# Reshaping a minibinder against a GreA/GreB family protein

The surface covered by this binder was a patchwork of helices, strands and loops, where hydrophobic and aromatic side chains lay among arginines and an acidic stretch. It belonged to a bacterial transcription elongation factor GreA/GreB C-terminal domain-containing protein.

Target sequence: MSVAFRRDGDEEHLEPKFEIPIPPGPNRVTARGLRLIGETIDALEKQIAAGGEEAAINALKRDLRYWQTRQITAELMPVPTGETVEFGTTVTFALGGRERTLSIVGDDEADPTNHRIAFSAPLARAMIGAEAAEWVAFNGKEDAIEVLKISATEAD

The starting design was a helical minibinder of 87 residues: MKYEELEELLEEIENLEKKLDEKMIKKLIEYLEKKGDEDVFFFFIENYGLIGRYKNNIMKMSEEERKKFLKILKRFKKYYKEFVKEN

Backbone model:
Amino acid sequence: MSVAFRRDGDEEHLEPKFEIPIPPGPNRVTARGLRLIGETIDALEKQIAAGGEEAAINALKRDLRYWQTRQITAELMPVPTGETVEFGTTVTFALGGRERTLSIVGDDEADPTNHRIAFSAPLARAMIGAEAAEWVAFNGKEDAIEVLKISATEAD
Amino acid sequence: MKYEELEELLEEIENLEKKLDEKMIKKLIEYLEKKGDEDVFFFFIENYGLIGRYKNNIMKMSEEERKKFLKILKRFKKYYKEFVKEN
């Protein structure tokens, strides 16, 4: 990665090898997501203050810059009604004869081991706006996904 | 912990994904569906175009979660390499 947007004189040798890309589009978050951003920033600040090797500190500072940006740009979303698929809903659907349940969350809250999908993901975008019992297109196939159940995602 | 291994694998998979255009992504989805590995299939359809973002999230995962995620990514990489040889 490059640092083309920074002045040369201000960047000595503190920058890490690459910058973490900012997801395009709005930074929508759940209440949990907003809390986790704050907790991540706090943990990074403590690790940097504890000191260490210059390369390790620079990597922590790279991470901190990402999360500070995410905190500043965060848009806390209201709890959805659960009537349609939207940000903050948990959706059960069928695709290819297989049933799956996912919670639609912010970009930084995506978690494959706990079934959290980013609202910006193509699968989430395909389902957003649908009601239960609706069929939606996906990956070039009409009626690829049947939306089975929708609810507001429970707070953690 | 496997933090460094997971980060390196995510970067590798992100680079592999960047080589796919929309037509190849569609074919890869179909390929993974036929393989019958539901975890890898759903991982990919949930995350394609976004896989590299998980580098930011691995610090927040438990050790158990990281081990599970690593296994999914290794299987995905294997299937991806098979797919590329066939296409």

Binder helix 3 lay against the target's strands, with Phe42 on target Phe93 and with Glu38 and Glu46 forming salt bridges to target Arg98 and Arg100. Helix 4 reached target Tyr66, Asp107 and Asp108, while helix 5 met the loop around target Pro112.

A script chose the substitutions, making each mutant from the best design so far. All structures and outcomes here are computed predictions, untested by experiment.

## Mutant 1

With Asn56→Pro and Lys60→Leu in helix 4, the binder's predicted hold on the target tightened. Pro56 gave up asparagine's hydrogen bond to target Tyr66 but stayed against that ring and Ile20, and also reached Trp67. Leu60 traded a hydrogen bond to the backbone of target Asp108 for packing against Leu36, Trp67 and Asp108. Nonpolar side chains probably suited this largely hydrophobic patch, though neither substitution was tested alone. Both were carried forward.

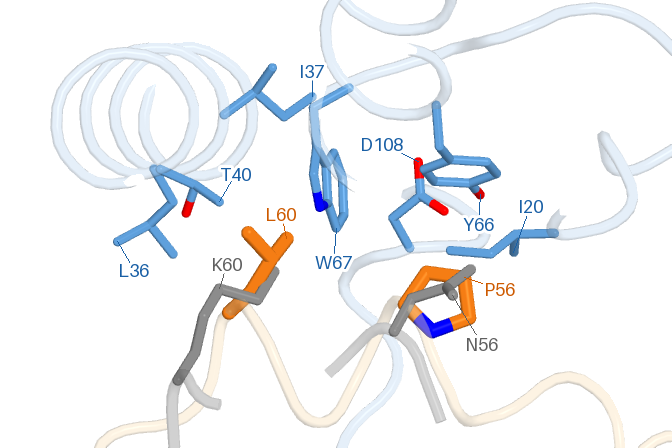
Asn56→Pro and Lys60→Leu near target Leu36, Tyr66 and Trp67, with old side chains gray, new ones orange and target residues blue. Each close-up shows one of several predicted models, with close polar atoms joined by dashes; the description keeps to bonds found in a majority of the models.

## Mutant 2

In the computational screen, Lys55→Ile and Met59→Tyr in helix 4 were predicted to weaken binding. Position 55 had no lasting target contact before or after. Tyr59 kept methionine's contacts with target Asp63 and Trp67, reached Thr40 and hydrogen-bonded to Asp63. These apparent gains did not explain the result, and the pair was dropped.

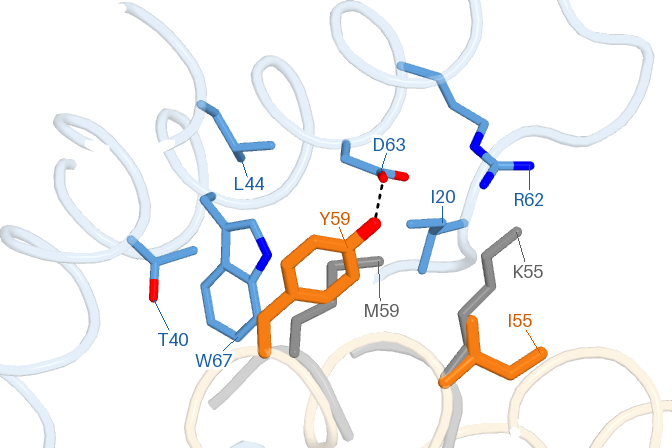
Met59→Tyr and Lys55→Ile near target Thr40, Asp63 and Trp67.

## Mutant 3

Relative to the best design so far, Glu33→Gln in helix 2 and Tyr48→Leu in a loop hardly altered the predicted association. Gln33 preserved a backbone hydrogen bond to target Arg98 and added one to the backbone of Gly96. Leu48, like the tyrosine, only grazed the target. Neither was kept.

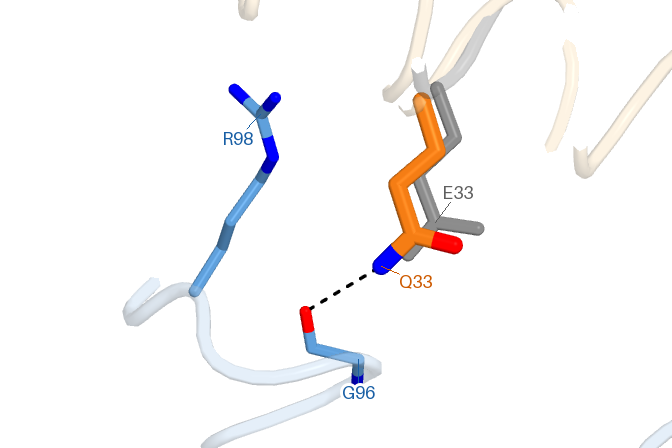
Glu33→Gln beside target Gly96 and Arg98.

## Mutant 4

For predicted binding, Asn57→Ala in helix 4 was beneficial. Asparagine had hydrogen-bonded to the backbone of target Asp107, Asp108 and Ala110, whereas alanine simply rested against Asp108. Meanwhile, binder Arg53 gained a salt bridge to target Asp107 and a hydrogen bond to Ser120, and binder Leu60 reached target Ile37. The smaller side chain may have let the helix settle more comfortably. Ala57 was carried forward.

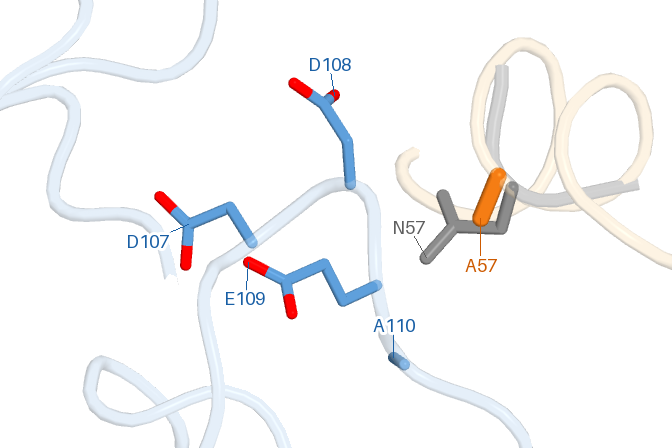
Asn57→Ala beside target Asp107, Asp108 and Ala110.

## Mutant 5

With Met59→Gln in helix 4, the modelled hold was essentially unchanged. Glutamine lay against target Asp63 and Trp67 as methionine had, and hydrogen-bonded to them too. The new bonds may only have repaid the cost of taking an amide out of water. Met59 stayed.

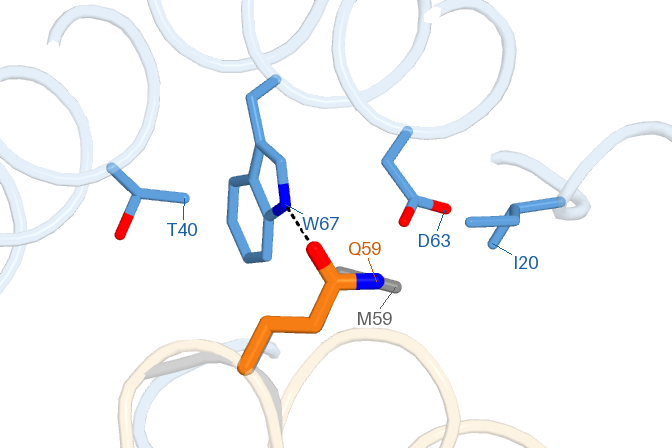
Met59→Gln beside target Asp63 and Trp67.

## Mutant 6

Together, Phe42→Gln, Ala57→Arg, Lys68→Leu and Ile72→Ala were predicted to weaken binding greatly. In helix 3, Gln42 lost the ring's packing against target Phe93, Arg98 and Arg100. Arg57 hydrogen-bonded to the backbone of target Asp107 but put bulk where trimming had helped. In helix 5, positions 68 and 72 lost touch with target Thr113. The binder shifted, plausibly in part through losing the ring, and the set was discarded.

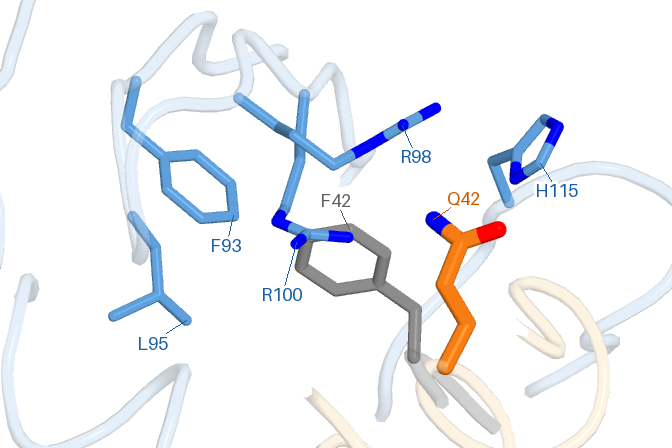
Phe42→Gln near target Phe93, Arg98 and Arg100.

## Mutant 7

Compared with the best design so far, Ile25→Val in helix 2 left the computed association about the same. Neither side chain made steady contact with the target, which probably explained the indifference. Ile25 remained.

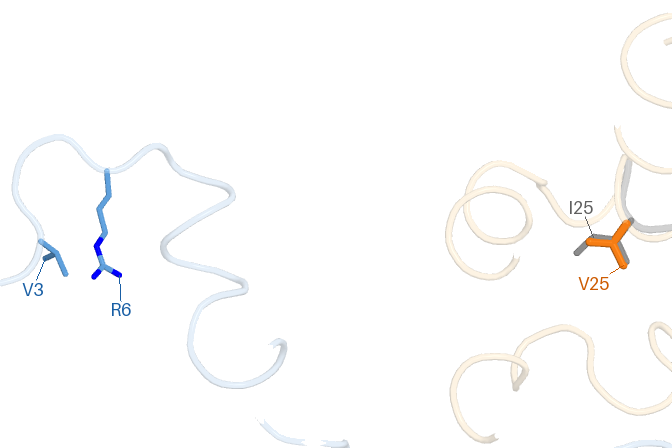
Ile25→Val with target Val3 and Arg6.

## Mutant 8

For predicted binding, Arg53→Asn in helix 4 and Phe69→Val in helix 5 were inconsequential. Asn53 lost arginine's salt bridge to target Asp107 and hydrogen bond to Ser120, leaning on Pro23 instead. Val69 still met target Pro112. Arginine's polar links thus appeared dispensable, but the pair was not adopted.

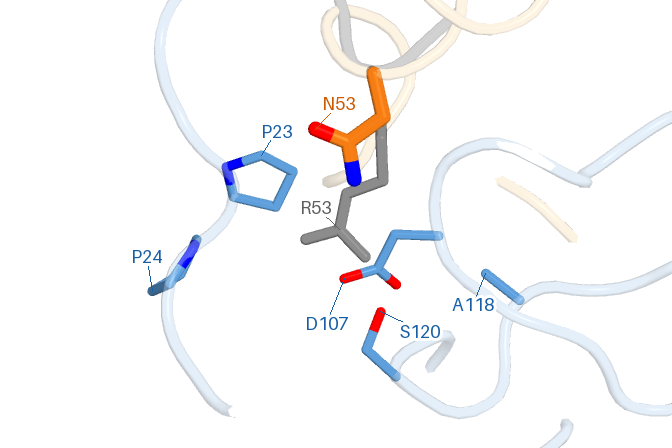
Arg53→Asn near target Pro23, Asp107 and Ser120.

## Mutant 9

With Met61→Asn, in the loop after helix 4, the predicted hold loosened sharply. Methionine had rested against target Asp111, which the shorter, polar asparagine scarcely reached. Distant contacts changed too, including the loss of binder Phe42's packing against target Arg98. This lone substitution suggested that Met61 helped seat the whole binder, and methionine was retained.

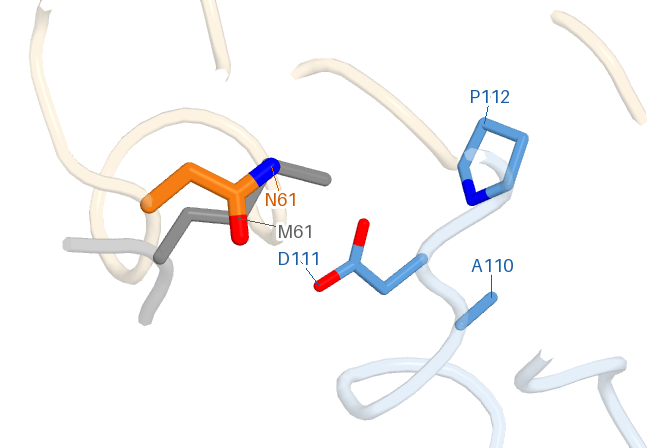
Met61→Asn near target Ala110, Asp111 and Pro112.

## Mutant 10

In the screen, Met59→Ile in helix 4 and Ile72→Asn in helix 5 were predicted to weaken binding severely. Ile59 lost contact with target Asp63 and Trp67, Asn72 lost a faint touch on target Thr113, and the binder moved. Isoleucine branches near the backbone and may have fitted poorly, or the polar Asn72 may have unsettled the binder's own packing. Both were dropped.

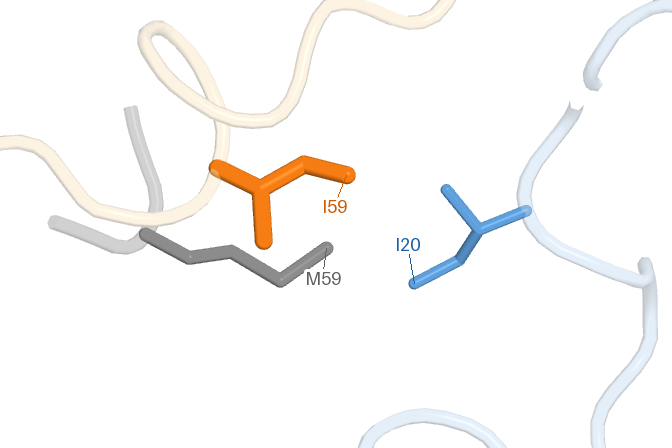
Met59→Ile near target Ile20, with the old binder laid onto the new pose.

## Mutant 11

Relative to the best design so far, Met1→Tyr made no real difference to the modelled association. The methionine at the binder's tip had only brushed target Gln47, and tyrosine found no stable partner, so little seemed to be at stake. It was not kept.

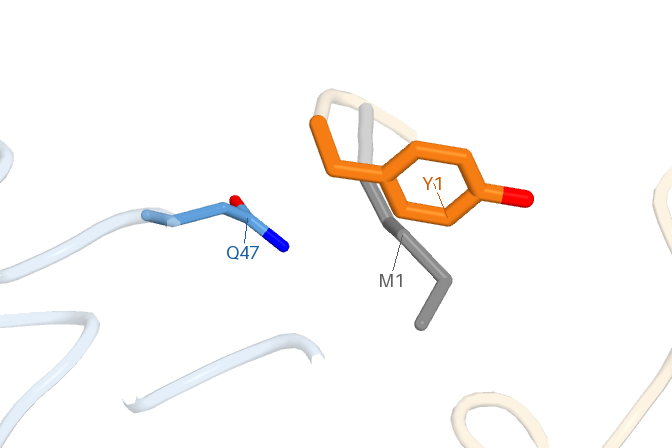
Met1→Tyr with target Gln47.

## Mutant 12

For predicted binding, Glu17→Tyr, Lys18→Asp, Ile45→Leu and Pro56→Lys were very harmful together. Positions 17 and 18, in helix 1, stayed off the interface. Leu45 in helix 3 kept target Phe138 and added Leu95, while Lys56 retained proline's partners, target Ile20, Tyr66 and Trp67. A charge on that hydrophobic patch may have been costly, but the contacts revealed no clear cause. The set was rejected.

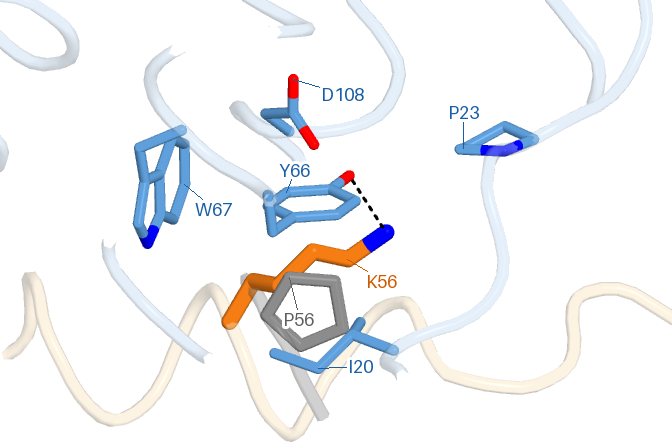
Pro56→Lys near target Ile20, Tyr66 and Trp67.

## Mutant 13

With Lys18→Val and Glu65→Phe, the computed hold became far looser. Position 18 again made no steady contact. In helix 5, Phe65 removed a negative charge close to target Asp111, seemingly a relief, but replaced a hydrogen bond to target Asn114 with simple packing. That bond may have outweighed the repulsion. However, Lys18 had also been replaced in the previous mutant, so a role within the binder remained possible. Neither substitution was kept.

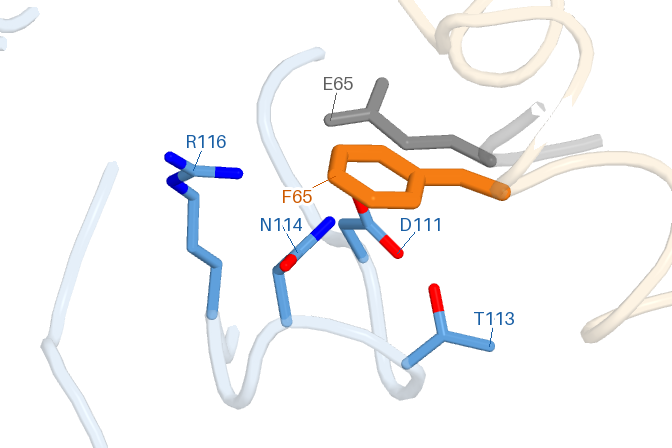
Glu65→Phe near target Asp111 and Asn114.

## Mutant 14

The combination of Lys19→Asp, Glu33→Ala, Phe43→Asp and Leu60→Tyr was predicted to weaken binding greatly. Position 19 lay off the interface, but Ala33 lost the salt bridge and backbone hydrogen bond to target Arg98. Asp43 in helix 3 hardly reached target Pro112, where the ring had rested. Tyr60, perhaps too large, merely skimmed target Leu36, whereas leucine had nestled among Leu36, Ile37, Trp67 and Asp108. The binder shifted, no single cause could be isolated, and the set was dropped.

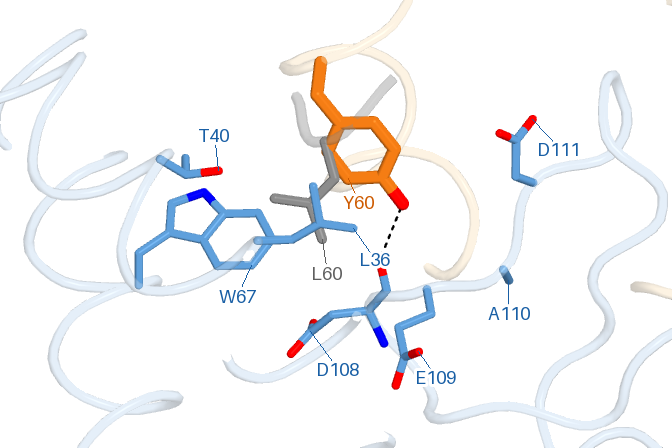
Leu60→Tyr near target Leu36, Trp67 and Asp108.

## Mutant 15

Against the best design so far, Asp21→Glu, Glu33→Thr, Leu50→Arg and Arg53→Met left the predicted association much as it was. Loop position 21 stayed out of contact, and Thr33 kept the backbone hydrogen bond to target Arg98 without the salt bridge. Loop residue Leu50 had touched target Ala121; arginine there took over Arg53's polar links to target Asp107 and Ser120, while Met53 lay against target Pro23 and Asp107. Relocating the charge may have been an even trade. Nothing was carried forward.

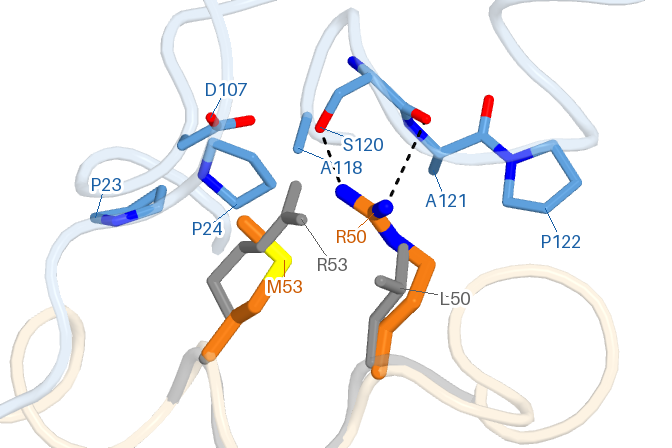
Leu50→Arg and Arg53→Met near target Pro23, Asp107 and Ser120.

## Mutant 16

For predicted binding, Phe41→Tyr, Phe42→Trp, Arg53→Gln and Met59→Gln were beneficial. In helix 3, Tyr41 settled against target Arg98, which phenylalanine had only grazed, and Trp42 covered target Leu95 as well as Phe93, Arg98 and Arg100. Gln53 exchanged arginine's polar links for packing against target Pro23 and Asp107, and Gln59 again hydrogen-bonded to target Asp63 and Trp67.

Met59→Gln alone had been neutral, as had other mutants replacing Arg53. The larger rings, suited to both hydrophobic residues and arginine's flat face, were therefore a plausible but unproven source of the gain. All four substitutions were carried forward.

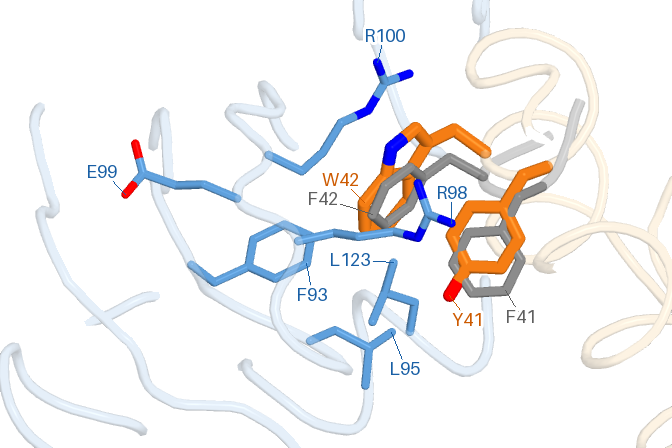
Phe42→Trp and Phe41→Tyr near target Phe93, Leu95, Arg98 and Arg100.

## Mutant 17

With Glu38→Phe, Tyr41→Phe, Ile45→Met and Phe69→Tyr, the modelled hold slackened greatly. Phe38 could not form glutamate's salt bridge to target Arg98, and binder positions 41 and 42 lost their packing against that arginine. Met45 kept target Phe138 but lost Leu95, while Tyr69 stayed on target Pro112. Helix 3 letting go of target Arg98 seemed the likeliest explanation, and the set was discarded.

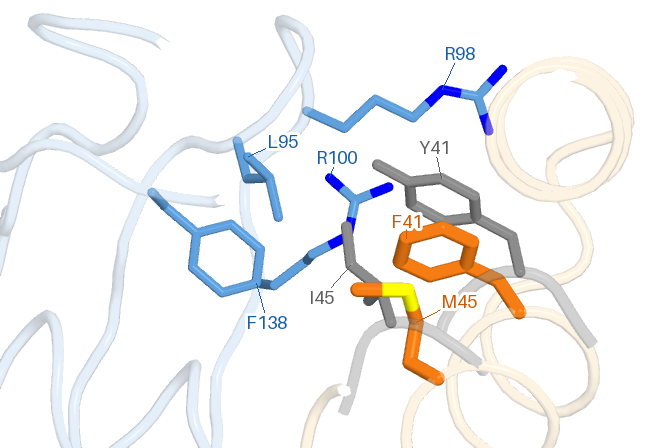
Ile45→Met and Tyr41→Phe near target Leu95, Arg98 and Phe138.

## Mutant 18

In the screen, Met1→Lys and Phe69→Tyr were predicted to leave binding about the same. Position 1 remained marginal, and Tyr69 added target Thr113 to its contact with Pro112. Elsewhere, binder Tyr54 gained packing while binder Ile45 lost it, perhaps cancelling out. The pair was not adopted.

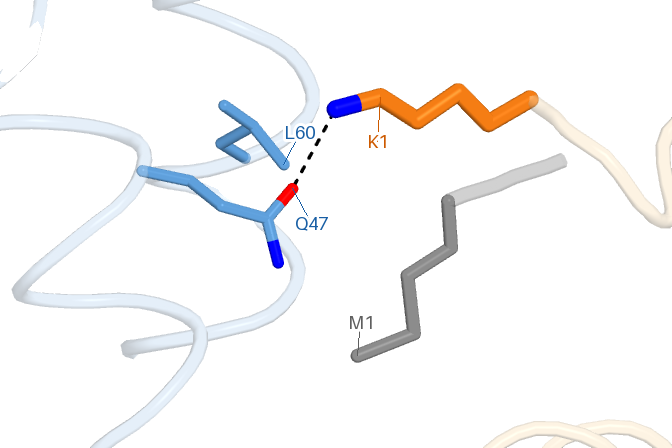
Met1→Lys with target Gln47 and Leu60, the old binder laid onto the new pose.

## What this target wants from a binder

The best design overall was mutant 16, predicted to bind far better than the start. It carried Phe41→Tyr, Phe42→Trp, Arg53→Gln, Asn56→Pro, Asn57→Ala, Met59→Gln and Lys60→Leu.

Final sequence: MKYEELEELLEEIENLEKKLDEKMIKKLIEYLEKKGDEDVYWFFIENYGLIGQYKPAIQLMSEEERKKFLKILKRFKKYYKEFVKEN

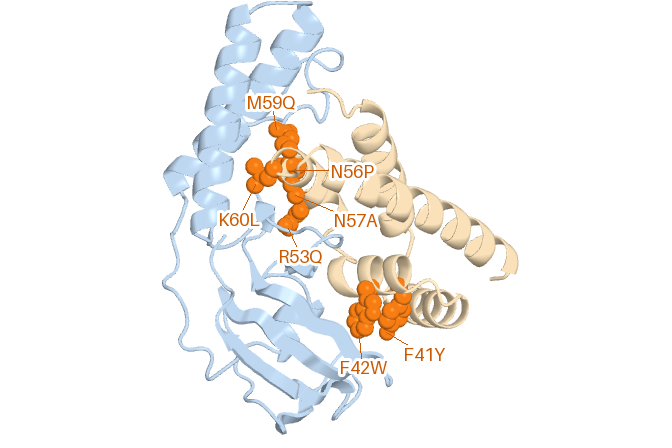
The final complex, with the target pale blue, the binder pale orange and side chains that differ from the start as orange spheres.

Binder helices 3 and 4 carried most of the interface. On helix 3, the predictions favored large aromatics at 41 and 42, against the target patch of Phe93, Leu95, Arg98 and Arg100. Around them, the best design retained Glu38 and Glu46 for the target's arginines, Phe43 for target Pro112 and Ile45 for target Phe138.

On helix 4, they favored proline at 56 and leucine at 60 around target Trp67, a small alanine at 57 against target Asp108, and methionine or glutamine at 59. Beyond that helix, they favored keeping Met61 and, less certainly, Glu65. Positions 1, 25, 53 and 69 tolerated change.

The clearest thing to avoid was a short, polar asparagine at 61. Mutants with several substitutions also argued, more tentatively, against removing the rings at 42 or 43, losing the acid at 38, placing long positive side chains at 56 or 57, or using isoleucine at 59 or tyrosine at 59 or 60. Overall, the predictions appeared to favor a close fit over extra hydrogen bonds.